Designing a nanobody against a clostridial cofactor biosynthesis protein

The target is a dinitrogenase iron-molybdenum cofactor biosynthesis domain-containing protein from Clostridia, possibly represented here by a single domain. The site spans strands, neighbouring loops and one face of a helix.

Target sequence: MKIAISSLDCGLDSKIDPRFGRAKFIVCYDSNTTDIECIDNSKNYNAVQGAGIKTAELVVQKNCDIVISGYLGPKAFNALNNANVKCYQKDSGTIAEAISEYEAGALSESTQANAKGHW

Starting nanobody (VHH, 115 residues): QVQLVESGGALVQPGGSLRLSCAASGFTFSTYLARWYRQAPGKEREWVAGMLSVSDLTSYEDSVKGRFTISRDDARNTVYLQMNSLKPEDTAVYYCNVYNSRNYWGQGTQVTVSS

Structure prediction before any mutation:
């Protein structure tokens, strides 16, 4: 299972970036192989518009099965949902904590475009 | 400054057991991925096992599941690979890897399984 996490930096101690489309990095962790890839999202981070959907396309292109982030705009959520990528909400803490909490079943699945904590 | 030194590789008969050690120095990360890789002659290096330090989350390559166990001892700053029921196809140089934000590699230890 591949887990995509919006991140401020590339390390396991890096903090989650709660804004999915504006995260500077997307950290992809494969729970079956422990493979980890830090993907530079600076093209989307710096985009004038469409950052959310472009970041979603990147996640889909990397064959991720889930996303962990705090805030997903409607376009990003719809793109992920249409690609059968499940979204889980976490708006703080580290990348390592996000992985551990997901594996423990402690994160809530987002079932619609994020109406909480956006703006 | 970070050094990883593997030890414990040996010649052993099929069905035998070995414990590999990976001693870390200059390394004080509280959060890391510890991994073991191996490379047999003429083959690409392959992943064997991994463990995320902040939890007991472990993963194994299919051919070693049930035979190999990755573990750690934080007081000794050491990662282990317990290898049971060894087979000739387990013959390889075994490498320790640690990742936090960049990869650190050991120099490897030779394991040979032969009658």
């Amino acid at each position: 299972m591949k887990i995509a996490i919006s991140s401020l930096d590339c390390g396991l101690d890096s903090k989650i970036d709660p804004r999915f489309g504006r995260a500077k990095f997307i950290v992809c962790y494969d729970s079956n192989t422990t493979d980890i890839e830090c993907i530079d999202n600076s093209k989307n981070y710096n985009a004038v518009q469409g950052a959310g959907i472009k970041t979603a396309e990147l996640v889909v292109q990397k064959n991720c099965d889930i996303v962990i982030s705090g805030y997903l705009g409607p376009k990003a959520f719809n793109a992920l949902n249409n690609a059968n990528v499940k979204c889980y909400q976490k708006d703080s803490g580290t990348i390592a904590e996000a992985i551990s909490e997901y594996e423990a079943g402690a994160l809530s699945e987002s079932t619609q475009a994020n109406a909480k904590g956006h703006w | 400054q970070v050094q990883l030194v593997e030890s414990g590789g040996a010649l052993v008969q099929p069905g035998g057991s070995l414990r590999l050690s990976c001693a870390a120095s200059g390394f004080t990360f509280s959060t890391y991925l510890a991994r073991w890789y191996r490379q047999a002659p003429g083959k690409e290096r392959e992943w064997v096992a991994g463990m995320l330090s902040v939890s007991d989350l472990t993963s194994y390559e299919d051919s070693v599941k049930g035979r190999f166990t990755i573990s750690r001892d934080d007081a000794r700053n050491t990662v282990y690979l317990q290898m049971n029921s060894l087979k000739p196809e387990d013959t390889a140089v075994y490498y320790c890897n640690v990742y936090n934000s960049r990869n650190y590699w050991g120099q490897g230890t030779q394991v040979t399984v032969s009658s």

On the target, Leu12, Tyr29, Ile36 and Ile99 offer hydrophobic surface, Asp13 and Glu103 carry negative charge, and the stretch from Ser31 to Thr34 offers hydrogen-bonding groups. Numbering runs sequentially along each chain, with no antibody scheme.

All structures and outcomes here come from computer prediction, not from an assay. Each step changes the nanobody and is compared with the working design, the best so far. Changes carry forward only where stated.

1. What does Ser59Asp do in CDR2, where the serine hydrogen-bonds to the backbone of target Ser31? Prediction: It scores below the starting design. Aspartate loses the bond and only grazes target Ser31 and Asn32, while binder Leu33 loses contact with target Leu12 and Tyr29. A carboxylate may be a poor partner for this backbone, especially near the target's acidic Glu103.

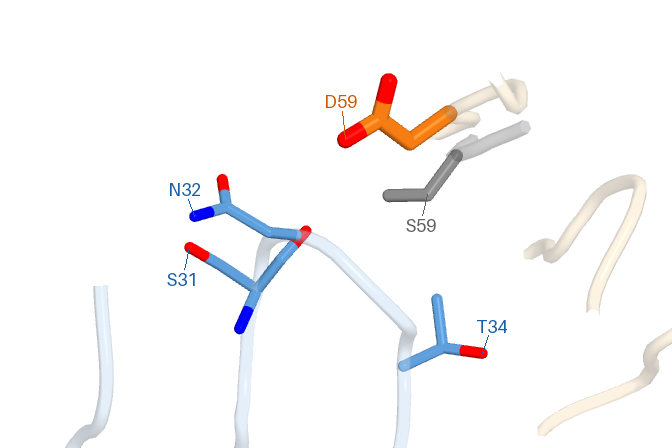
Ser59Asp beside target Ser31, Asn32 and Thr34, with the old side chain gray, the new one orange and target residues blue. Only one of the repeated predictions is pictured each time, with dashes for its possible hydrogen bonds; the discussion ignores those that don't recur across predictions.

2. CDR2's Leu57 rests against target Glu103. How does Leu57Ser fare? Prediction: This is a predicted gain, and it is kept. Serine hydrogen-bonds to that glutamate, although binder Leu33 loses contact with target Leu12. A hydroxyl probably suits the charged neighbour better than a hydrocarbon does.

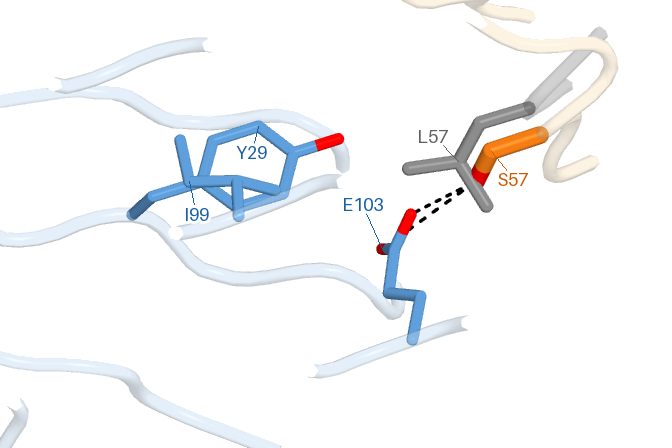
Leu57Ser with target Tyr29, Ile99 and Glu103.

3. CDR1's Thr31 touches target Leu12 and Asp13, hydrogen-bonding to the latter. What follows from Thr31Trp? Prediction: The variant scores far below the working design. No reliable binding arrangement emerges, so the new contacts are unknown. The indole may be too bulky for this position.

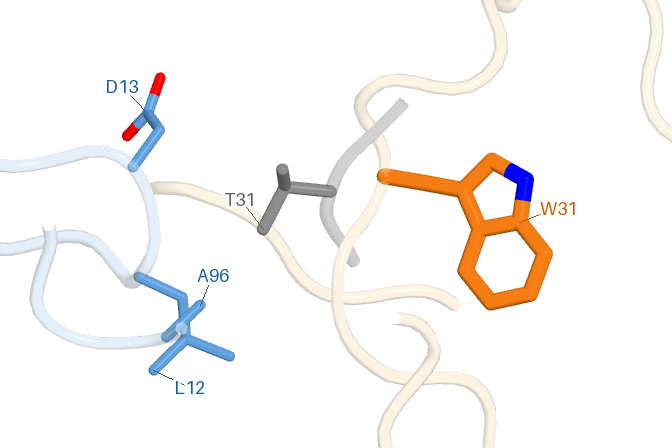
Thr31Trp with target Leu12, Asp13 and Ala96.

4. What about Gly50Asn, at a CDR2 glycine that just brushes target Thr34? Prediction: A large predicted loss follows, and the nanobody cannot be placed with confidence. Glycine has no side chain, so asparagine may crowd the interface or strain the local backbone.

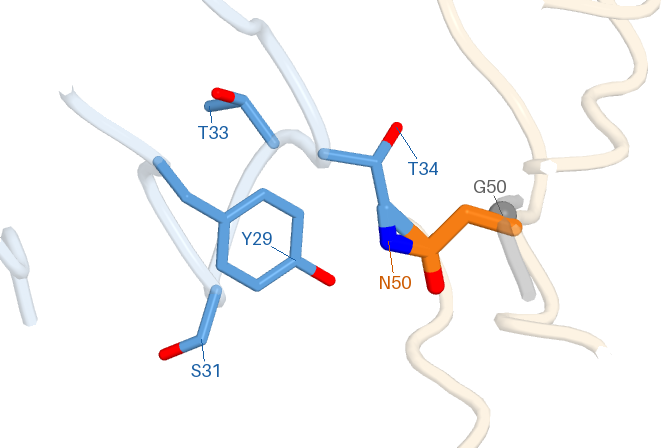
Gly50Asn with target Tyr29, Ser31, Thr33 and Thr34.

5. Binder Thr31 contacts target Leu12 and Asp13, and CDR3's Asn100 forms a backbone-to-backbone hydrogen bond with target Leu12. What do Thr31Ser and Asn100His do together? Prediction: The pair is predicted to be advantageous, and both carry forward. Serine keeps the hydrogen bond to target Asp13 with less packing, while histidine keeps the backbone bond and lies against that aspartate. This step alone cannot assign the credit.

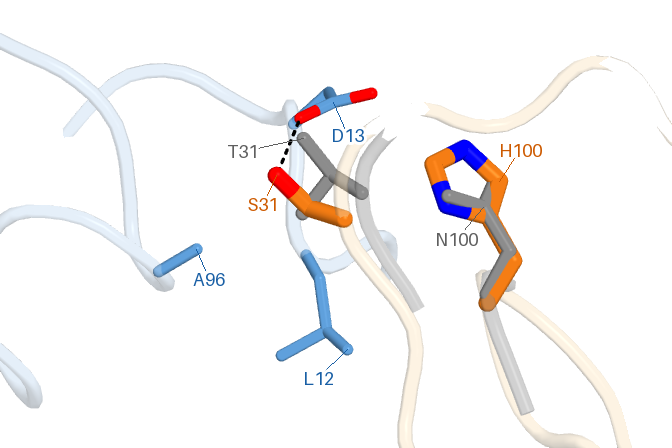
Thr31Ser and Asn100His with target Leu12, Asp13 and Ala96.

6. Binder Ser57 hydrogen-bonds to target Glu103. Does Ser57Thr make a difference? Prediction: The two score about alike, so serine stays. Threonine keeps the bond and adds packing against the glutamate, suggesting that the shared hydroxyl matters more than the extra methyl group.

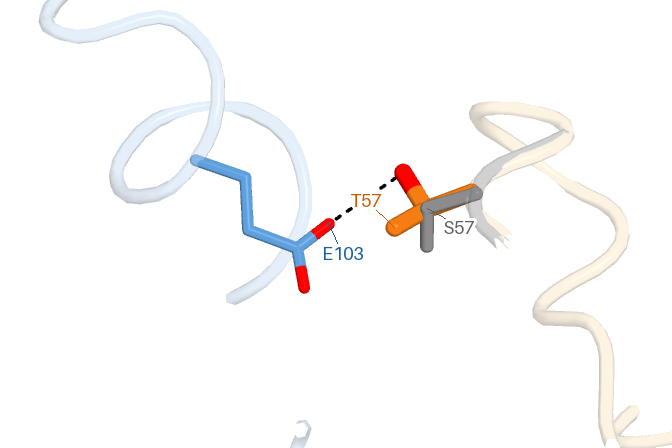
Ser57Thr with target Glu103.

7. How does Ser59Gly fare, given the serine's hydrogen bond to the backbone of target Ser31? Prediction: The variant is predicted to bind worse. Glycine makes no lasting contact with the target. As with aspartate, losing the hydrogen bond is a likely cost.

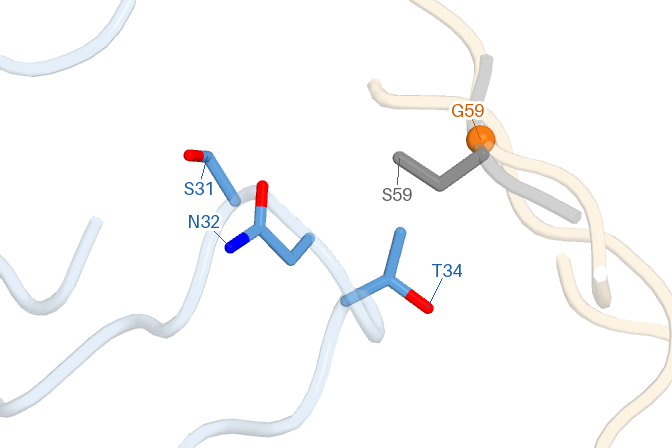
Ser59Gly with target Ser31, Asn32 and Thr34.

8. Binder His100 bonds to the backbone of target Leu12 and leans on target Asp13. What does His100Asn do? Prediction: The reversal is predicted to be tolerated, and histidine stays. Asparagine keeps the backbone bond and hydrogen-bonds to the aspartate. With binder Ser31 still present, this points to Thr31Ser as the main source of the gain in step 5.

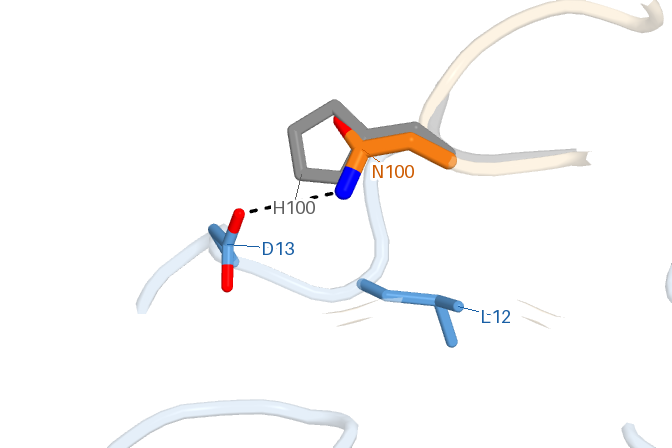
His100Asn with target Leu12 and Asp13.

9. CDR1's Ser30 grazes target Asp13, while CDR3's Tyr99 hydrogen-bonds to the backbone of target Cys10 and lies against target Leu12 and Ile36. What comes of Ser30Leu with Tyr99Asn? Prediction: The pair is a predicted loss. Leucine finds no stable contact, asparagine scarcely reaches the two hydrophobic residues, and binder His100 loses its backbone bond. Binder Leu52 now touches target Leu12, and the backbone of binder Val54 bonds to target Ser100. Removing the aromatic ring is a plausible cause, though neither change is tested alone.

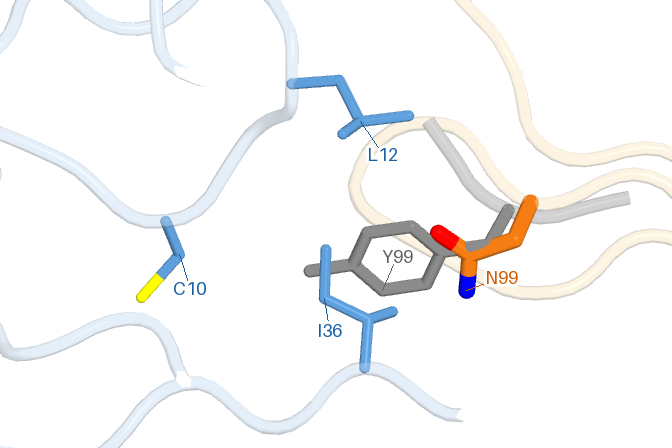
Tyr99Asn with target Cys10, Leu12 and Ile36.

10. CDR1's Arg35 lies against target Thr34 and hydrogen-bonds to its backbone, and CDR2's Val54 touches target Ala96. How do Arg35Thr and Val54Arg fare together? Prediction: They score below the working design. The nanobody docks differently, with its Thr35 bonding to target Ser100 and its Arg54 forming a hydrogen bond to the backbone of target Thr33 and a salt bridge with target Asp35. These contacts apparently do not make up for the original arrangement.

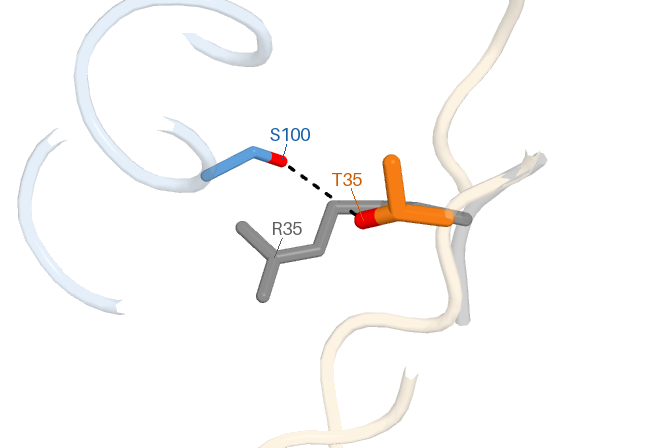
Arg35Thr with target Ser100, the old binder laid onto the new pose.

11. CDR3's Ser101 lightly touches target Cys10 and Gly11. What does Ser101Phe do? Prediction: It scores about level with the working design and is not kept. The ring covers target Asp9, Cys10 and Gly11, and binder Leu33 regains target Leu12. The contacts do not explain why this extra packing brings no gain.

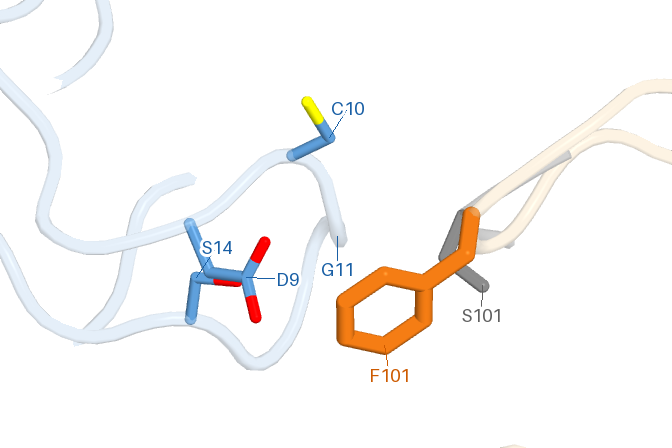
Ser101Phe with target Asp9, Cys10, Gly11 and Ser14.

12. Binder Val54 touches target Ala96, and binder His100 meets target Leu12 and Asp13. What about Val54Leu with His100Tyr? Prediction: The pair is predicted to be tolerated, leaving the working design unchanged. Leucine reaches target Glu97 as well as Ala96, tyrosine keeps the backbone bond while touching target Gly11 and Asp13, and binder Leu33 regains target Leu12. Both positions seem to have room to spare.

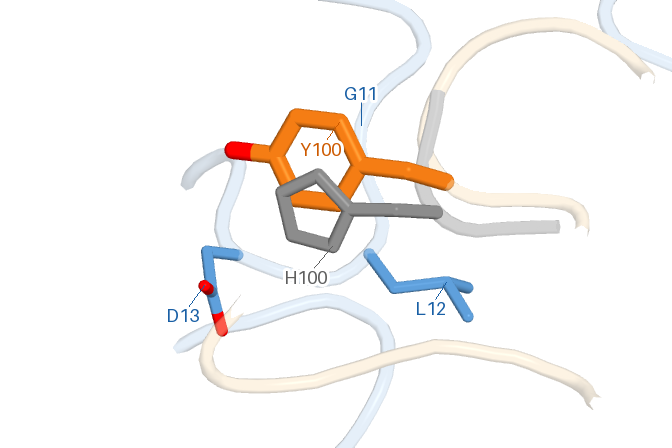
His100Tyr with target Gly11, Leu12 and Asp13.

13. In CDR1, Tyr32 brushes target Leu12, and Arg35 packs and hydrogen-bonds at target Thr34. What follows from Tyr32Arg with Arg35Ser? Prediction: The variant is predicted to bind far worse, and no dependable complex emerges. Both variants lacking binder Arg35 lose ground, which suggests that it matters, but each includes another change that could be responsible.

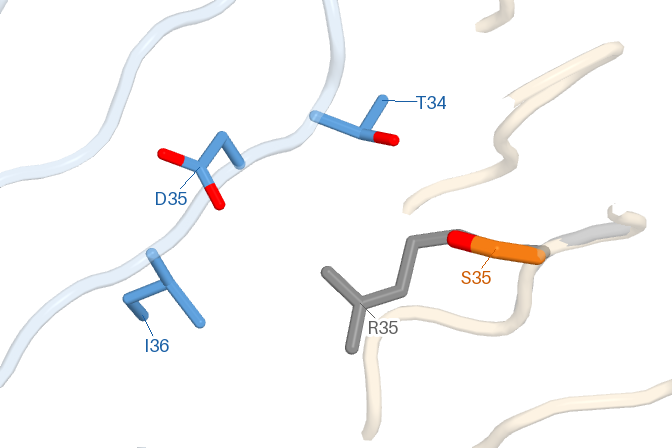
Arg35Ser with target Thr34, Asp35 and Ile36, the variant laid onto the earlier design's pose.

14. How does Ser101Pro fare, where the serine grazes target Cys10 and Gly11? Prediction: It is predicted to be damaging. Proline makes the same faint contacts, but the adjacent binder His100 loses its backbone bond to target Leu12. Proline's ring probably restricts the loop shape that this bond needs.

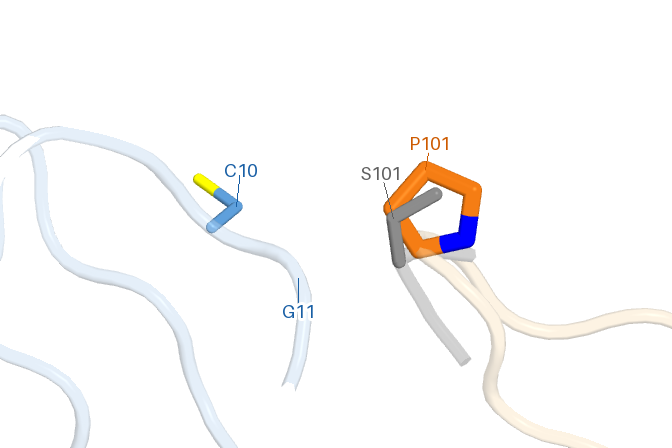
Ser101Pro with target Cys10 and Gly11.

15. Binder Tyr99 bonds to the backbone of target Cys10 and rests on target Leu12 and Ile36. What does Tyr99Phe do? Prediction: It scores about the same, and tyrosine stays. Phenylalanine keeps the packing without the hydrogen bond, so the ring appears more important than the hydroxyl. Elsewhere, binder Ser59 gains contact with target Asn32, and binder Arg35 loses its packing against target Thr34.

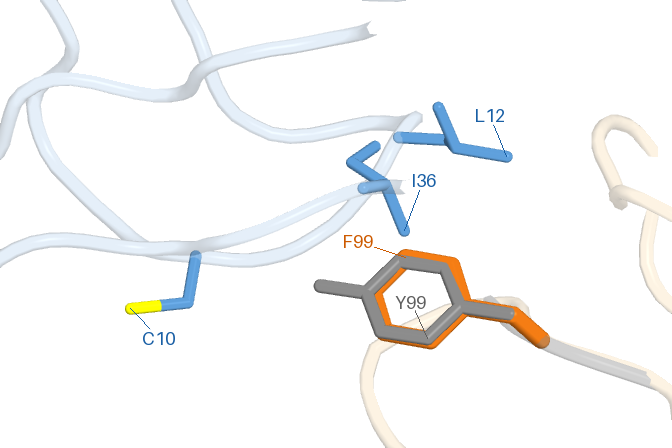
Tyr99Phe with target Cys10, Leu12 and Ile36.

16. Binder Ser59 hydrogen-bonds to the backbone of target Ser31. What comes of Ser59Lys? Prediction: The variant is predicted to bind better and becomes the working design. Lysine keeps that bond, lies along target Thr34 and forms a salt bridge with target Glu103, while binder Leu33 regains target Leu12. Its length and positive charge probably let it serve both loop and helix, preserving the bond that aspartate and glycine lose.

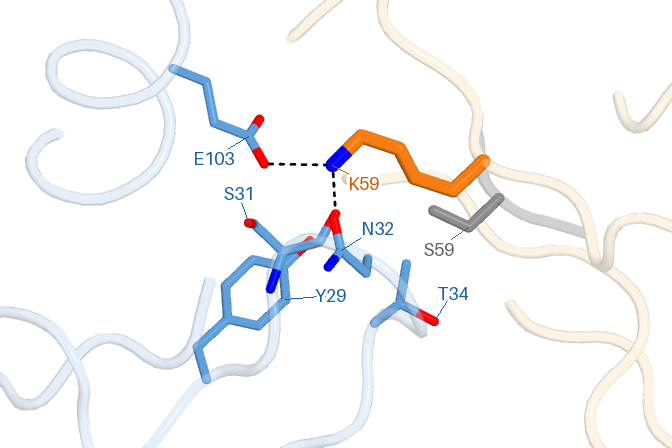
Ser59Lys with target Tyr29, Ser31, Asn32, Thr34 and Glu103.

17. With binder Lys59 in place, what does His100Asn do, where the histidine still meets target Leu12 and Asp13? Prediction: It again scores about level, and histidine stays. Asparagine keeps the backbone bond and hydrogen-bonds to the aspartate, suggesting that the backbone does most of the work here.

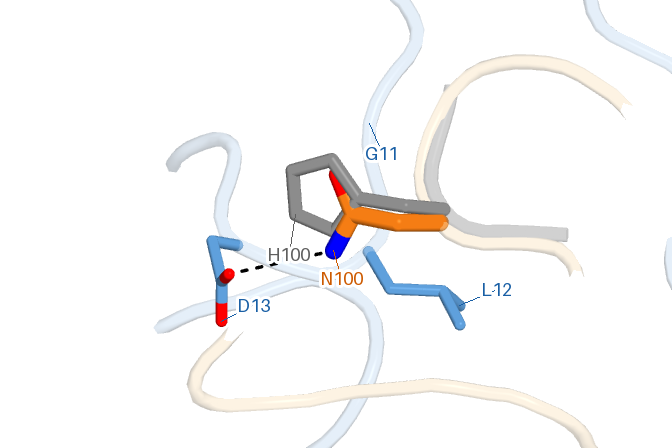
His100Asn with target Gly11, Leu12 and Asp13.

The best design comes from step 16 and carries Thr31Ser, Leu57Ser, Ser59Lys and Asn100His. It scores far above the start, with a confidently predicted interface.

Final sequence: QVQLVESGGALVQPGGSLRLSCAASGFTFSSYLARWYRQAPGKEREWVAGMLSVSDSTKYEDSVKGRFTISRDDARNTVYLQMNSLKPEDTAVYYCNVYHSRNYWGQGTQVTVSS

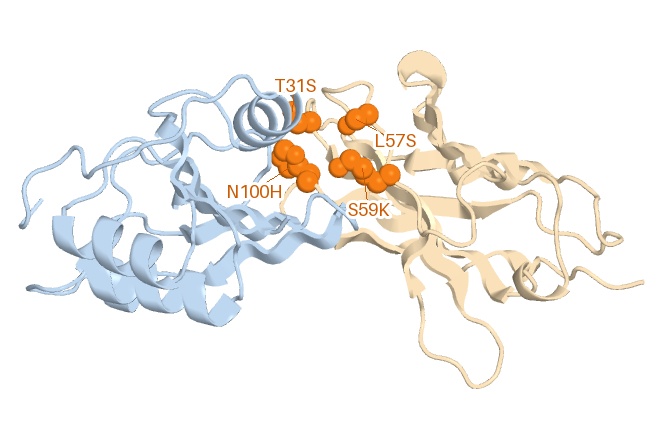
The final complex, with the target pale blue, the binder pale orange and side chains that differ from the start as orange spheres.

For this target, the predictions favor polar partners for its acidic residues. Target Glu103 is well served by a small hydroxyl side chain at binder position 57 and by lysine at 59, which also bonds to the target's Ser31 backbone. Serine at binder position 31 suits target Asp13.

Over target Leu12 and Ile36, the predictions favor an aromatic ring, tyrosine or phenylalanine, at binder position 99. Position 100 bonds through its backbone and accepts histidine, asparagine or, in a paired change, tyrosine. Binder Leu33 and Leu52 supply further hydrophobic packing, and binder Arg35 and framework Trp47 hold the region around target Thr34, though none of these four is tested alone.

The predictions argue against tryptophan at binder position 31, asparagine in place of Gly50, aspartate or glycine at 59, and proline at 101. Less certainly, they also warn against giving up binder Arg35 or the ring at 99.